# Editing a minibinder against a DUF424 family protein

Our target was a DUF424 family protein from the TACK group of archaea: MACDEASRKQGFYVKVHCANDQVLVAACDAELLGKAIRTKGGLDIYVSERFYGGSLMTPEDALEAMKSATSLNLMGNRIVNLALSSKIGHPDSVMVVGGVAHLILIHV

We began with this 77-residue minibinder: SDLIEEFERKLAKVSKNEEIVDAATEIIEKFAASKGLDPKKYVDKFAANVSILKEYGLLDKETIRSGLKSLLKSIQQ

Computed backbone of the complex, before any changes:
């Protein structure tokens, strides 16, 4: 078993975006990066490498980054479950597109 | 929930992302004012997030709606 494959299935890509005093953390399940998600309408949603493609992080490091952000854009069932289990966001705010959870959160 | 209904009614009349952002901004201003809060503070937070999404081609009706709902919920708390 290759270590790289296990790390991708357990890890997350995390990219930090800054504008003024806002810090947006964009994170996705590592296995989703660069992939298209098919929707019920037949349109694909692309998990953008430009937007999500940052550092590959462990769950612990990804969680720390999420807690430090002023806003979040999370793509994937694993990263969204990690956030919710740590009391970040609410289940009512989760969108599911093509079987994939997507959570957008702006903290005030 | 009256504010989200108002937003959805405004959406029925528009299709361009700029118009959708403007509708969301009006809702944020109205809600902040109704709470006795400075509307500029919350509008600026929303605008910064919109600017980031726009740069990456990710601004659309769904991401705007999700951001608005999240921000309004955060203000209520």
């Amino acid at each position: 078993m290759a270590c790289d494959e296990a790390s991708r299935k357990q890890g997350f890509y995390v990219k930090v975006h800054c504008a003024n005093d806002q810090v947006l953390v964009a994170a996705c399940d590592a296995e989703l990066l660069g992939k298209a998600i098919r929707t019920k309408g037949g349109l694909d949603i692309y998990v953008s490498e430009r937007f999500y493609g940052g550092s590959l992080m462990t769950p612990e490091d990804a969680l720390e980054a999420m807690k430090s952000a002023t806003s979040l854009n999370l793509m994937g069932n694993r990263i969204v479950n990690l956030a919710l289990s740590s009391k970040i966001g609410h289940p009512d705010s989760v969108m599911v597109v093509g079987g994939v959870a997507h959570l957008i959160l702006i903290h005030v | 929930s009256d504010l989200i209904e108002e937003f959805e009614r405004k959406l029925a009349k528009v299709s361009k992302n700029e118009e959708i952002v403007d509708a969301a901004t009006e809702i944020i201003e109205k809600f902040a004012a109704s709470k006795g809060l400075d509307p500029k503070k919350y509008v600026d937070k929303f605008a910064a997030n919109v600017s980031i999404l726009k740069e990456y081609g990710l601004l659309d009706k769904e991401t705007i709606r999700s951001g608005l709902k999240s921000l309004l919920k955060s203000i209520q708390q």

Let's look at the site. Binder helix 3 and the following loop lay against target H17, Q22, L24 and F51. Helix 4 ran across target M95 and the strand from I104 to I106, and both helices reached the target's terminal V108. All structures and binding effects here were computed, and none was tested experimentally. Each mutant was built on the best design so far, which I'll call the baseline.

## 1. Y56E/E62F/S74A

Binder Y56 hydrogen-bonded to target H17 and lay against R50 and F51. Binder E62 grazed target M95, and S74 bonded to the backbone of target V108. Given these edits, the mutant was expected to fall far short of the baseline in binding. It could not be placed reliably on the target, so contacts offered no explanation.

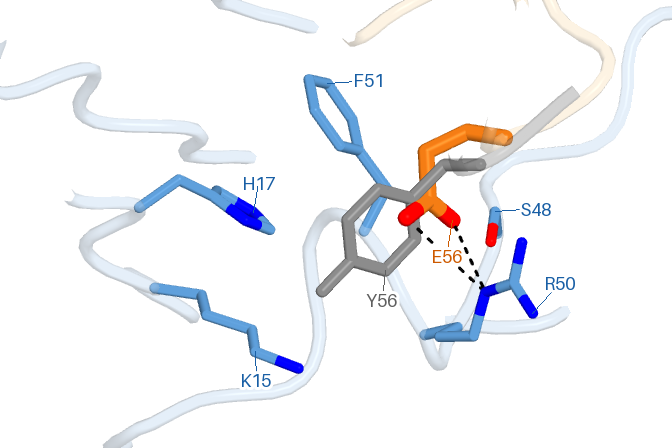
Y56E near target H17, R50 and F51, with the old side chain gray, the new one orange and target residues blue. In every panel, a dashed line is a polar contact in that particular model; only those that persist from model to model count as bonds in the text.

## 2. S66G

Binder S66, in helix 4, rested against target M95 and I104. The prediction classed S66G as affinity-enhancing, and it became the baseline. Glycine hardly touched either residue, but binder E62 gained a hydrogen bond to target H102, while N49 lost its bond to target S71. Removing the side chain may have let the helix settle more comfortably against the target's strands.

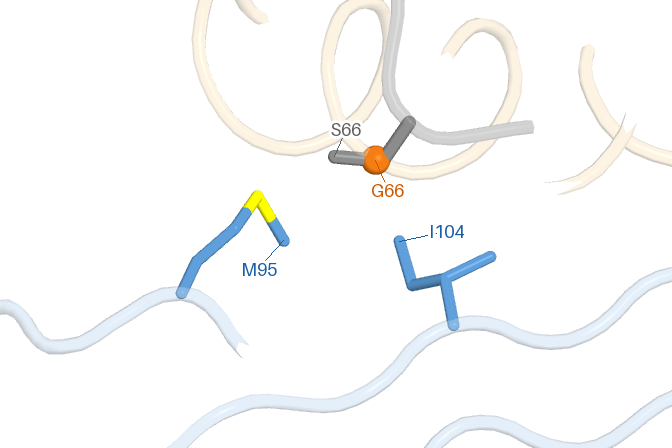
S66G beside target M95 and I104.

## 3. K41R/Y56E/E62Q

Binder K41 touched target V108, Y56 met target H17, R50 and F51, and E62 met target M95, V97 and H102. This mutant's affinity was estimated to exceed the baseline's, so all three edits were carried forward. E56 and Q62 preserved hydrogen bonds to target H17 and H102, and Q62 reached target I45, though R41 only grazed the target. Binder N49 regained its bond, and K69 bonded to the backbone of target D92. We can't credit one edit, but Y56E evidently had not been enough by itself to doom a design.

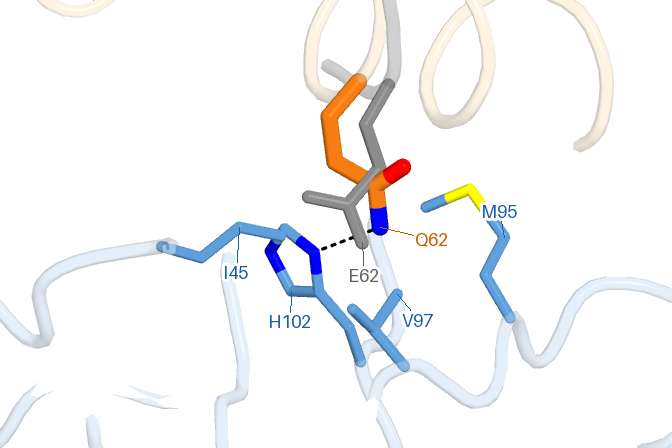
E62Q among target I45, M95, V97 and H102.

## 4. L58R/S70E/S74N

Binder L58, in the loop, touched target F51. Binder S70 lay against target L105 and bonded to the backbone of target I106, a residue that S74 grazed. The computed call was binding sharply down. R58 and N74 made new hydrogen bonds, but E70 lost the serine's, perhaps because glutamate fitted poorly so near the strand.

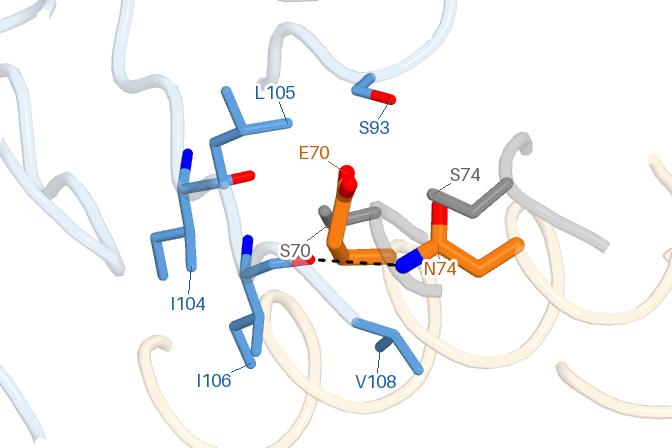
S70E and S74N near target L105, I106 and V108.

## 5. T63V

Binder T63, in helix 4, sat against target I104. With valine there, the mutant was expected to bind about as well as the baseline, which stayed. Valine kept the contact, suggesting that the threonine hydroxyl mattered little. Binder K69 lost its backbone bond to target D92 at no evident cost.

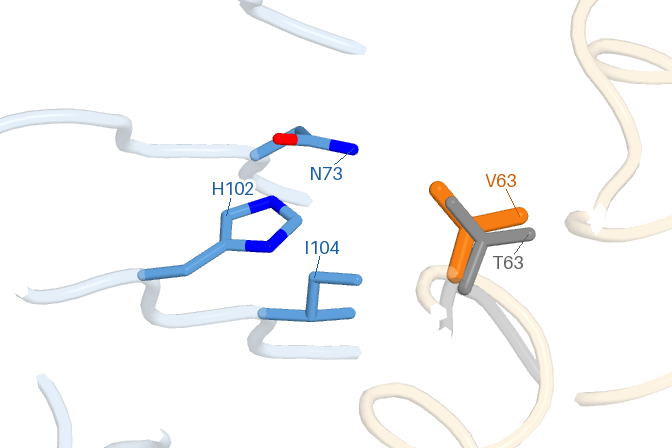
T63V beside target N73, H102 and I104.

## 6. R41S/L58F/T63S

Binder R41 grazed target V108, L58 touched target F51, and T63 touched target I104. The predicted classification was affinity-neutral, and the edits were not kept. F58 spread onto target S48 and Y52, while S63 nearly lost target I104 and S41 stayed peripheral. A gain and a loss may have cancelled.

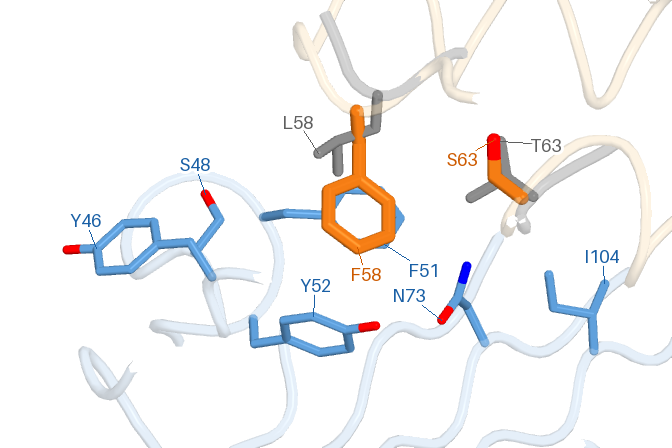
L58F and T63S with target S48, F51, Y52 and I104.

## 7. K69E

Binder K69, in helix 4, bonded to the backbone of target D92 and lay along S93 and M95. The affinity of K69E was estimated to be far below the baseline's. Glutamate scarcely reached those residues. It was shorter than lysine, and its negative charge was probably unwelcome near the target's aspartate.

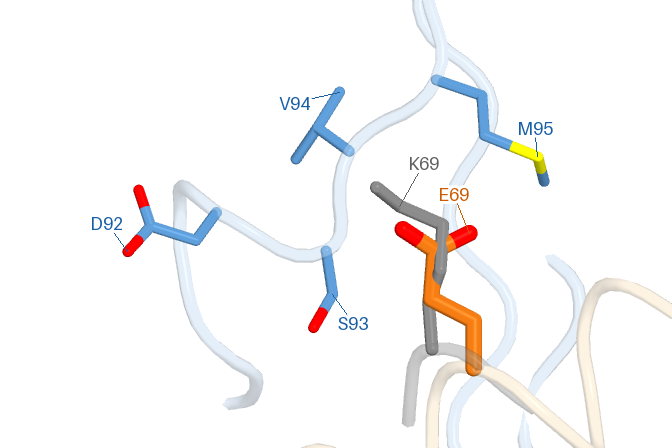
K69E beside target D92, S93 and M95.

## 8. K69D

Next, that same lysine, facing target D92, S93 and M95, became aspartate. Here the call was a large drop in predicted binding. D69 did hydrogen-bond to target S93, but both it and binder R65 lost target M95. One new bond apparently could not compensate for a short, acidic side chain.

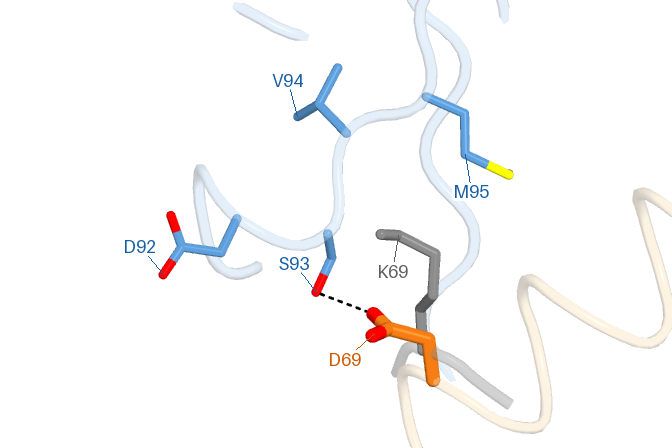
K69D beside target D92, S93 and M95.

## 9. S70E

Now binder S70, which touched target L105 and bonded to the I106 backbone, was edited alone. Given S70E, binding was expected to fall far below the baseline's. No dependable bound structure emerged. Glutamate is bulkier and lacks serine's hydroxyl donor, a plausible cause here and a likely contributor in mutant 4.

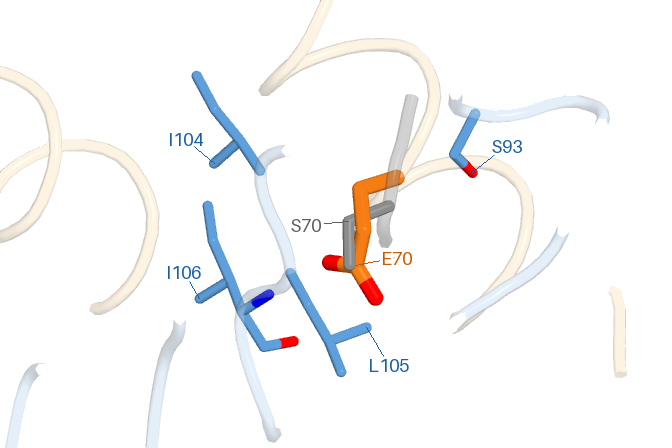
S70E near target I104, L105 and I106.

## 10. Q62R/G66I/K69R

All three binder positions faced target M95. Q62 also bonded to target H102, G66 skimmed target I104, and K69 bonded to target D92. The prediction classed this mutant as strongly affinity-reducing. R62 kept its bond, R69 made only faint contact, and I66 pressed against target M95, H102 and I104. Binder N49 and R65 lost contacts, so isoleucine may have wedged the surfaces apart, though its effect was not isolated.

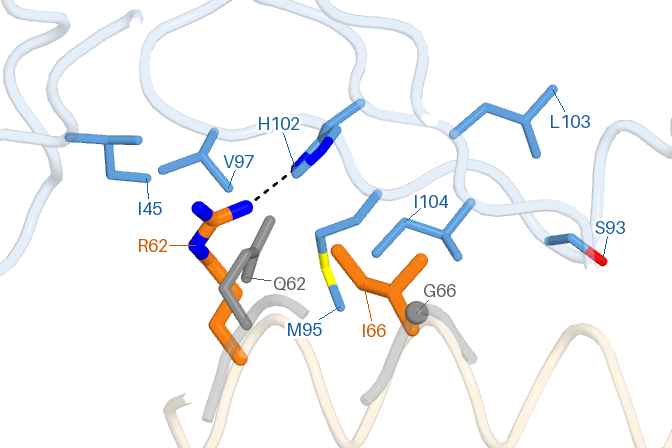
Q62R and G66I among target I45, M95, H102 and I104.

## 11. N49W/E56R/Q62M

Binder N49, E56 and Q62 hydrogen-bonded to target S71, H17 and H102, respectively. Affinity was estimated to be close to that of the baseline, which was retained. All three bonds disappeared, but W49 covered target I104 and I106, M62 lay against target I45 and H102, and R56 found bonds to target C18 and R50. The new interactions seem to have balanced the old.

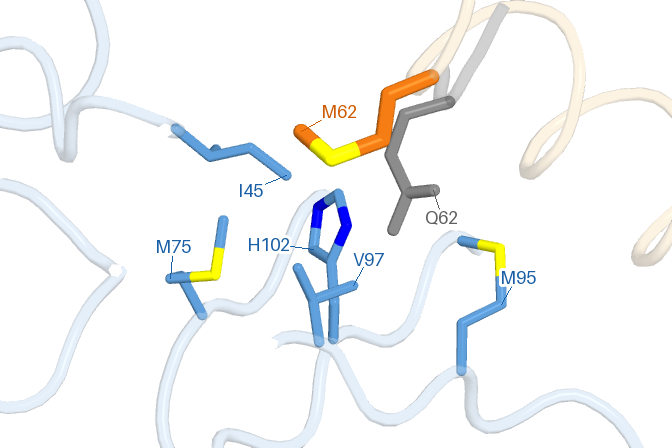
Q62M among target I45, M95 and H102.

## 12. I52M/L71F/Q77R

Binder I52 nestled against target A19 and L24, L71 touched target I106, and Q77 grazed target H90. The call for modelled binding was steeply down. No trustworthy placement was found. Reshaping two hydrophobic contacts may have spoiled the fit, but that remained a guess.

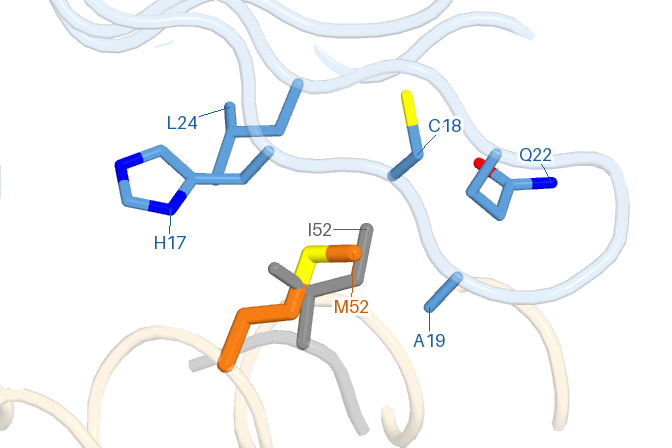
I52M near target H17, A19 and L24.

## 13. A48D/E56D/R65Q

Binder A48 touched target Q22, E56 met target H17 and F51, and R65 lay on target M95. With these edits, the mutant was expected to bind much more weakly than the baseline. D56 gained a salt bridge to target R50, but D48 sat near the like charge of target D21, and Q65 had no stable contact. Repulsion and lost packing probably outweighed the bridge.

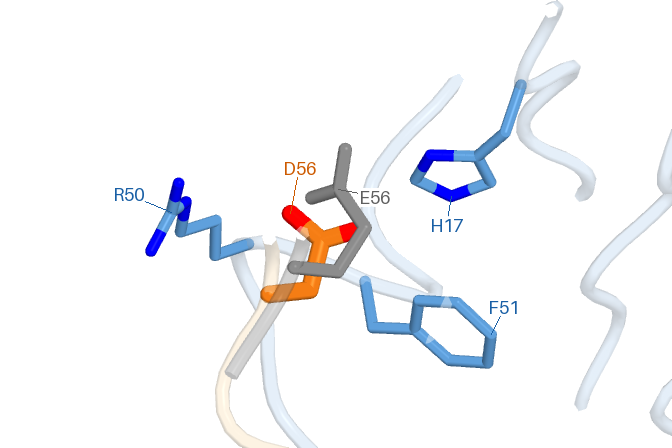
E56D beside target H17, R50 and F51.

## 14. K45W

Binder K45, in helix 3, rested on target V108. K45W was classed, by prediction, as strongly affinity-reducing. Its bound arrangement was too uncertain to read. A rigid, bulky ring may have suited the end of the target chain less well than a flexible lysine.

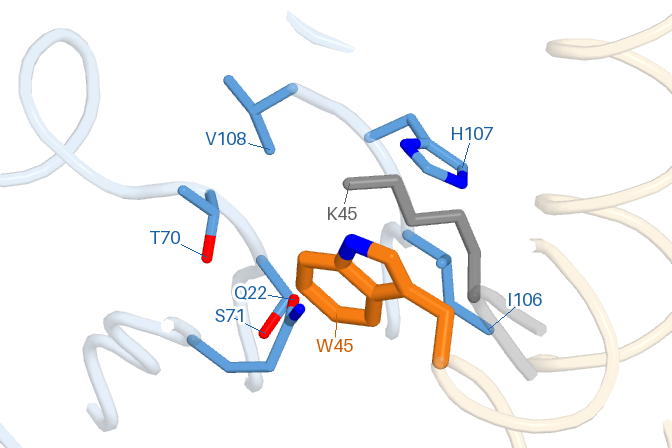
K45W near target Q22, I106 and V108.

## 15. G66K

Binder G66 only skimmed target M95 and I104. The affinity of G66K was estimated to be far lower than the baseline's. Lysine contacted both and bonded to target H102, but binder Q62 lost its own bond there, and R65 lost target M95. Notice the echo of mutant 10: a large side chain here seemed to gain contacts at its neighbours' expense.

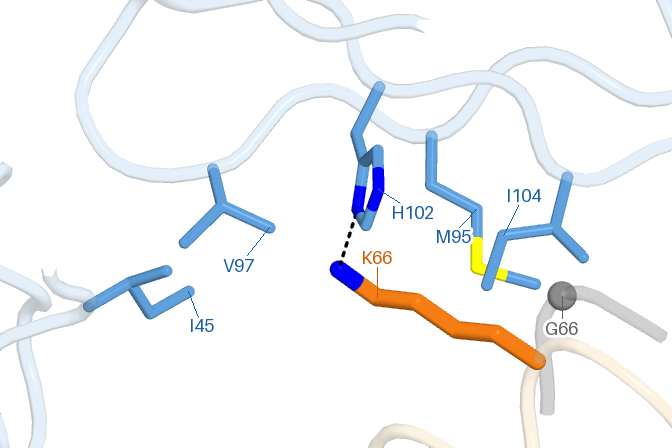
G66K among target M95, H102 and I104.

## 16. K45R/L58F/L71K

Binder K45, L58 and L71 touched target V108, F51 and I106, respectively. The call was predicted binding far down, and the complex could not be modelled with confidence. L58F had been tolerated in mutant 6. I suspect the charge L71K brought to a hydrophobic contact, although K45R could have contributed.

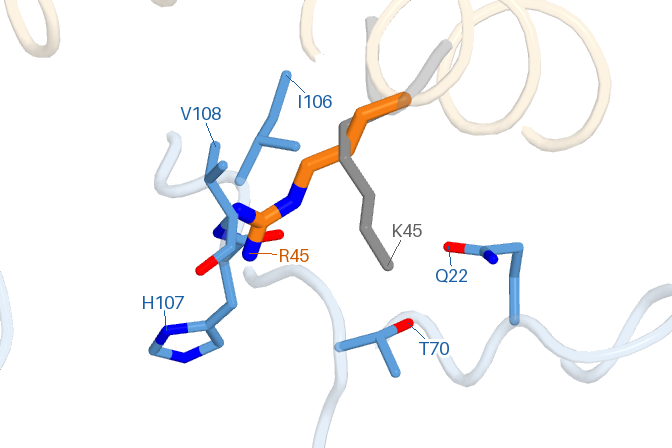
K45R near target Q22, I106 and V108, with the mutant laid onto the baseline's pose.

## 17. K45Y/K73R/Q77H

Binder K45 touched target V108, K73 met target H90 and formed a salt bridge with D92, and Q77 grazed target H90. Given these edits, binding was expected to fall far short of the baseline's. Y45 touched more of the target and R73 kept the bridge, while H77, Q62 and K69 lost contacts. That did not clearly explain the drop, though an aromatic ring at 45 had also fared badly alone.

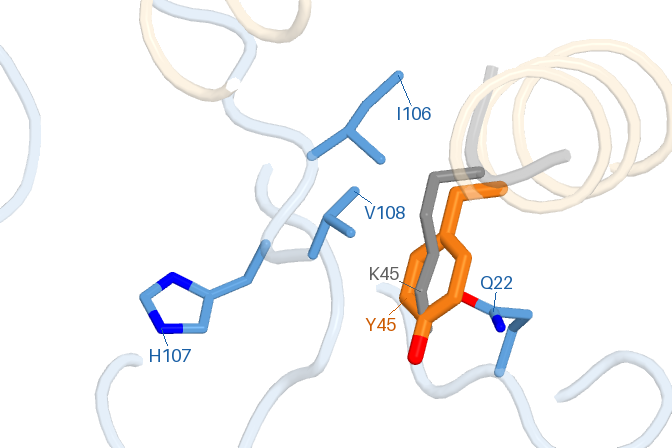
K45Y beside target Q22, I106, H107 and V108.

## 18. K69S

We return to binder K69 and its contacts with target D92, S93 and M95. The computed classification for K69S was strongly affinity-reducing. Serine hardly reached the first two and lost the third. Since it carried no negative charge, repulsion was probably only part of the story at 69, with length or positive charge also mattering.

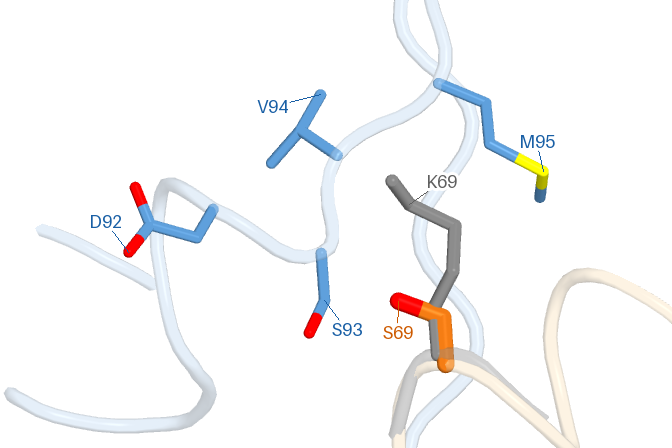
K69S beside target D92, S93 and M95.

## 19. I4Y/L58V/K69R

Binder I4, in helix 1, had no stable target contact. L58 touched target F51, and K69 met target D92, S93 and M95. Affinity was estimated to be higher than the baseline's, and all three edits were kept. Y4 stayed off the interface, V58 retained target F51, and R69 lay on target M95 without the lysine's backbone bond. These contacts did not explain the gain, although arginine preserved length and positive charge.

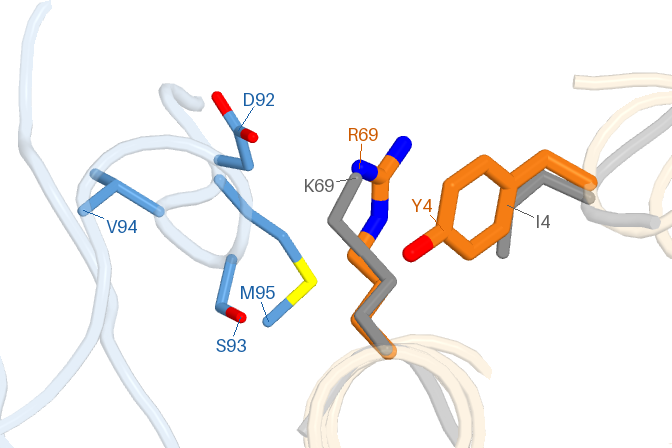
K69R and I4Y, with target D92, S93, V94 and M95.

## What this target wants

Mutant 19 was the best design overall, carrying I4Y/K41R/Y56E/L58V/E62Q/S66G/K69R. It was predicted to bind far better than the start, with a confidently modelled interface.

Here is its sequence: SDLYEEFERKLAKVSKNEEIVDAATEIIEKFAASKGLDPKRYVDKFAANVSILKEEGVLDKQTIRGGLRSLLKSIQQ

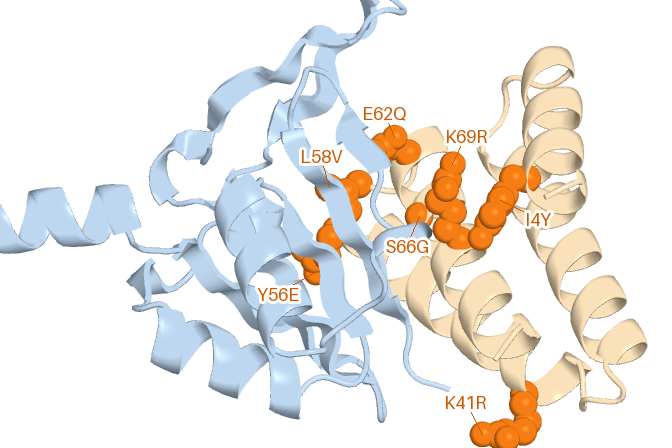
The final complex, with the target pale blue, the binder pale orange and side chains that differ from the start as orange spheres.

So what did the predictions favor? On binder helix 4, they favored small residues against the target's strands: glycine at 66, and serine at 70 bonding to the backbone of target I106. Around these lay longer side chains, with Q62 bonding to target H102, K73 pairing with target D92, and R65 and a lysine or arginine at 69 lying along target M95.

Elsewhere, the favored designs kept binder I52 against target A19 and L24, L71 against target I106, and K45 against target V108. Binder L53 and a hydrophobic residue at 58 covered target F51, with E56 near target H17 and R50. Binder positions 41, 49, 56, 58, 62 and 63 allowed some variety, mostly in combined edits.

The predictions argued against bulk at 66, glutamate at 70, short or acidic residues at 69, and aromatic rings at 45. With less certainty, they also disfavored an acid at 48 and a charge at 71. Extra contacts at an edited residue were a poor guide by themselves, so always ask what its neighbours gave up.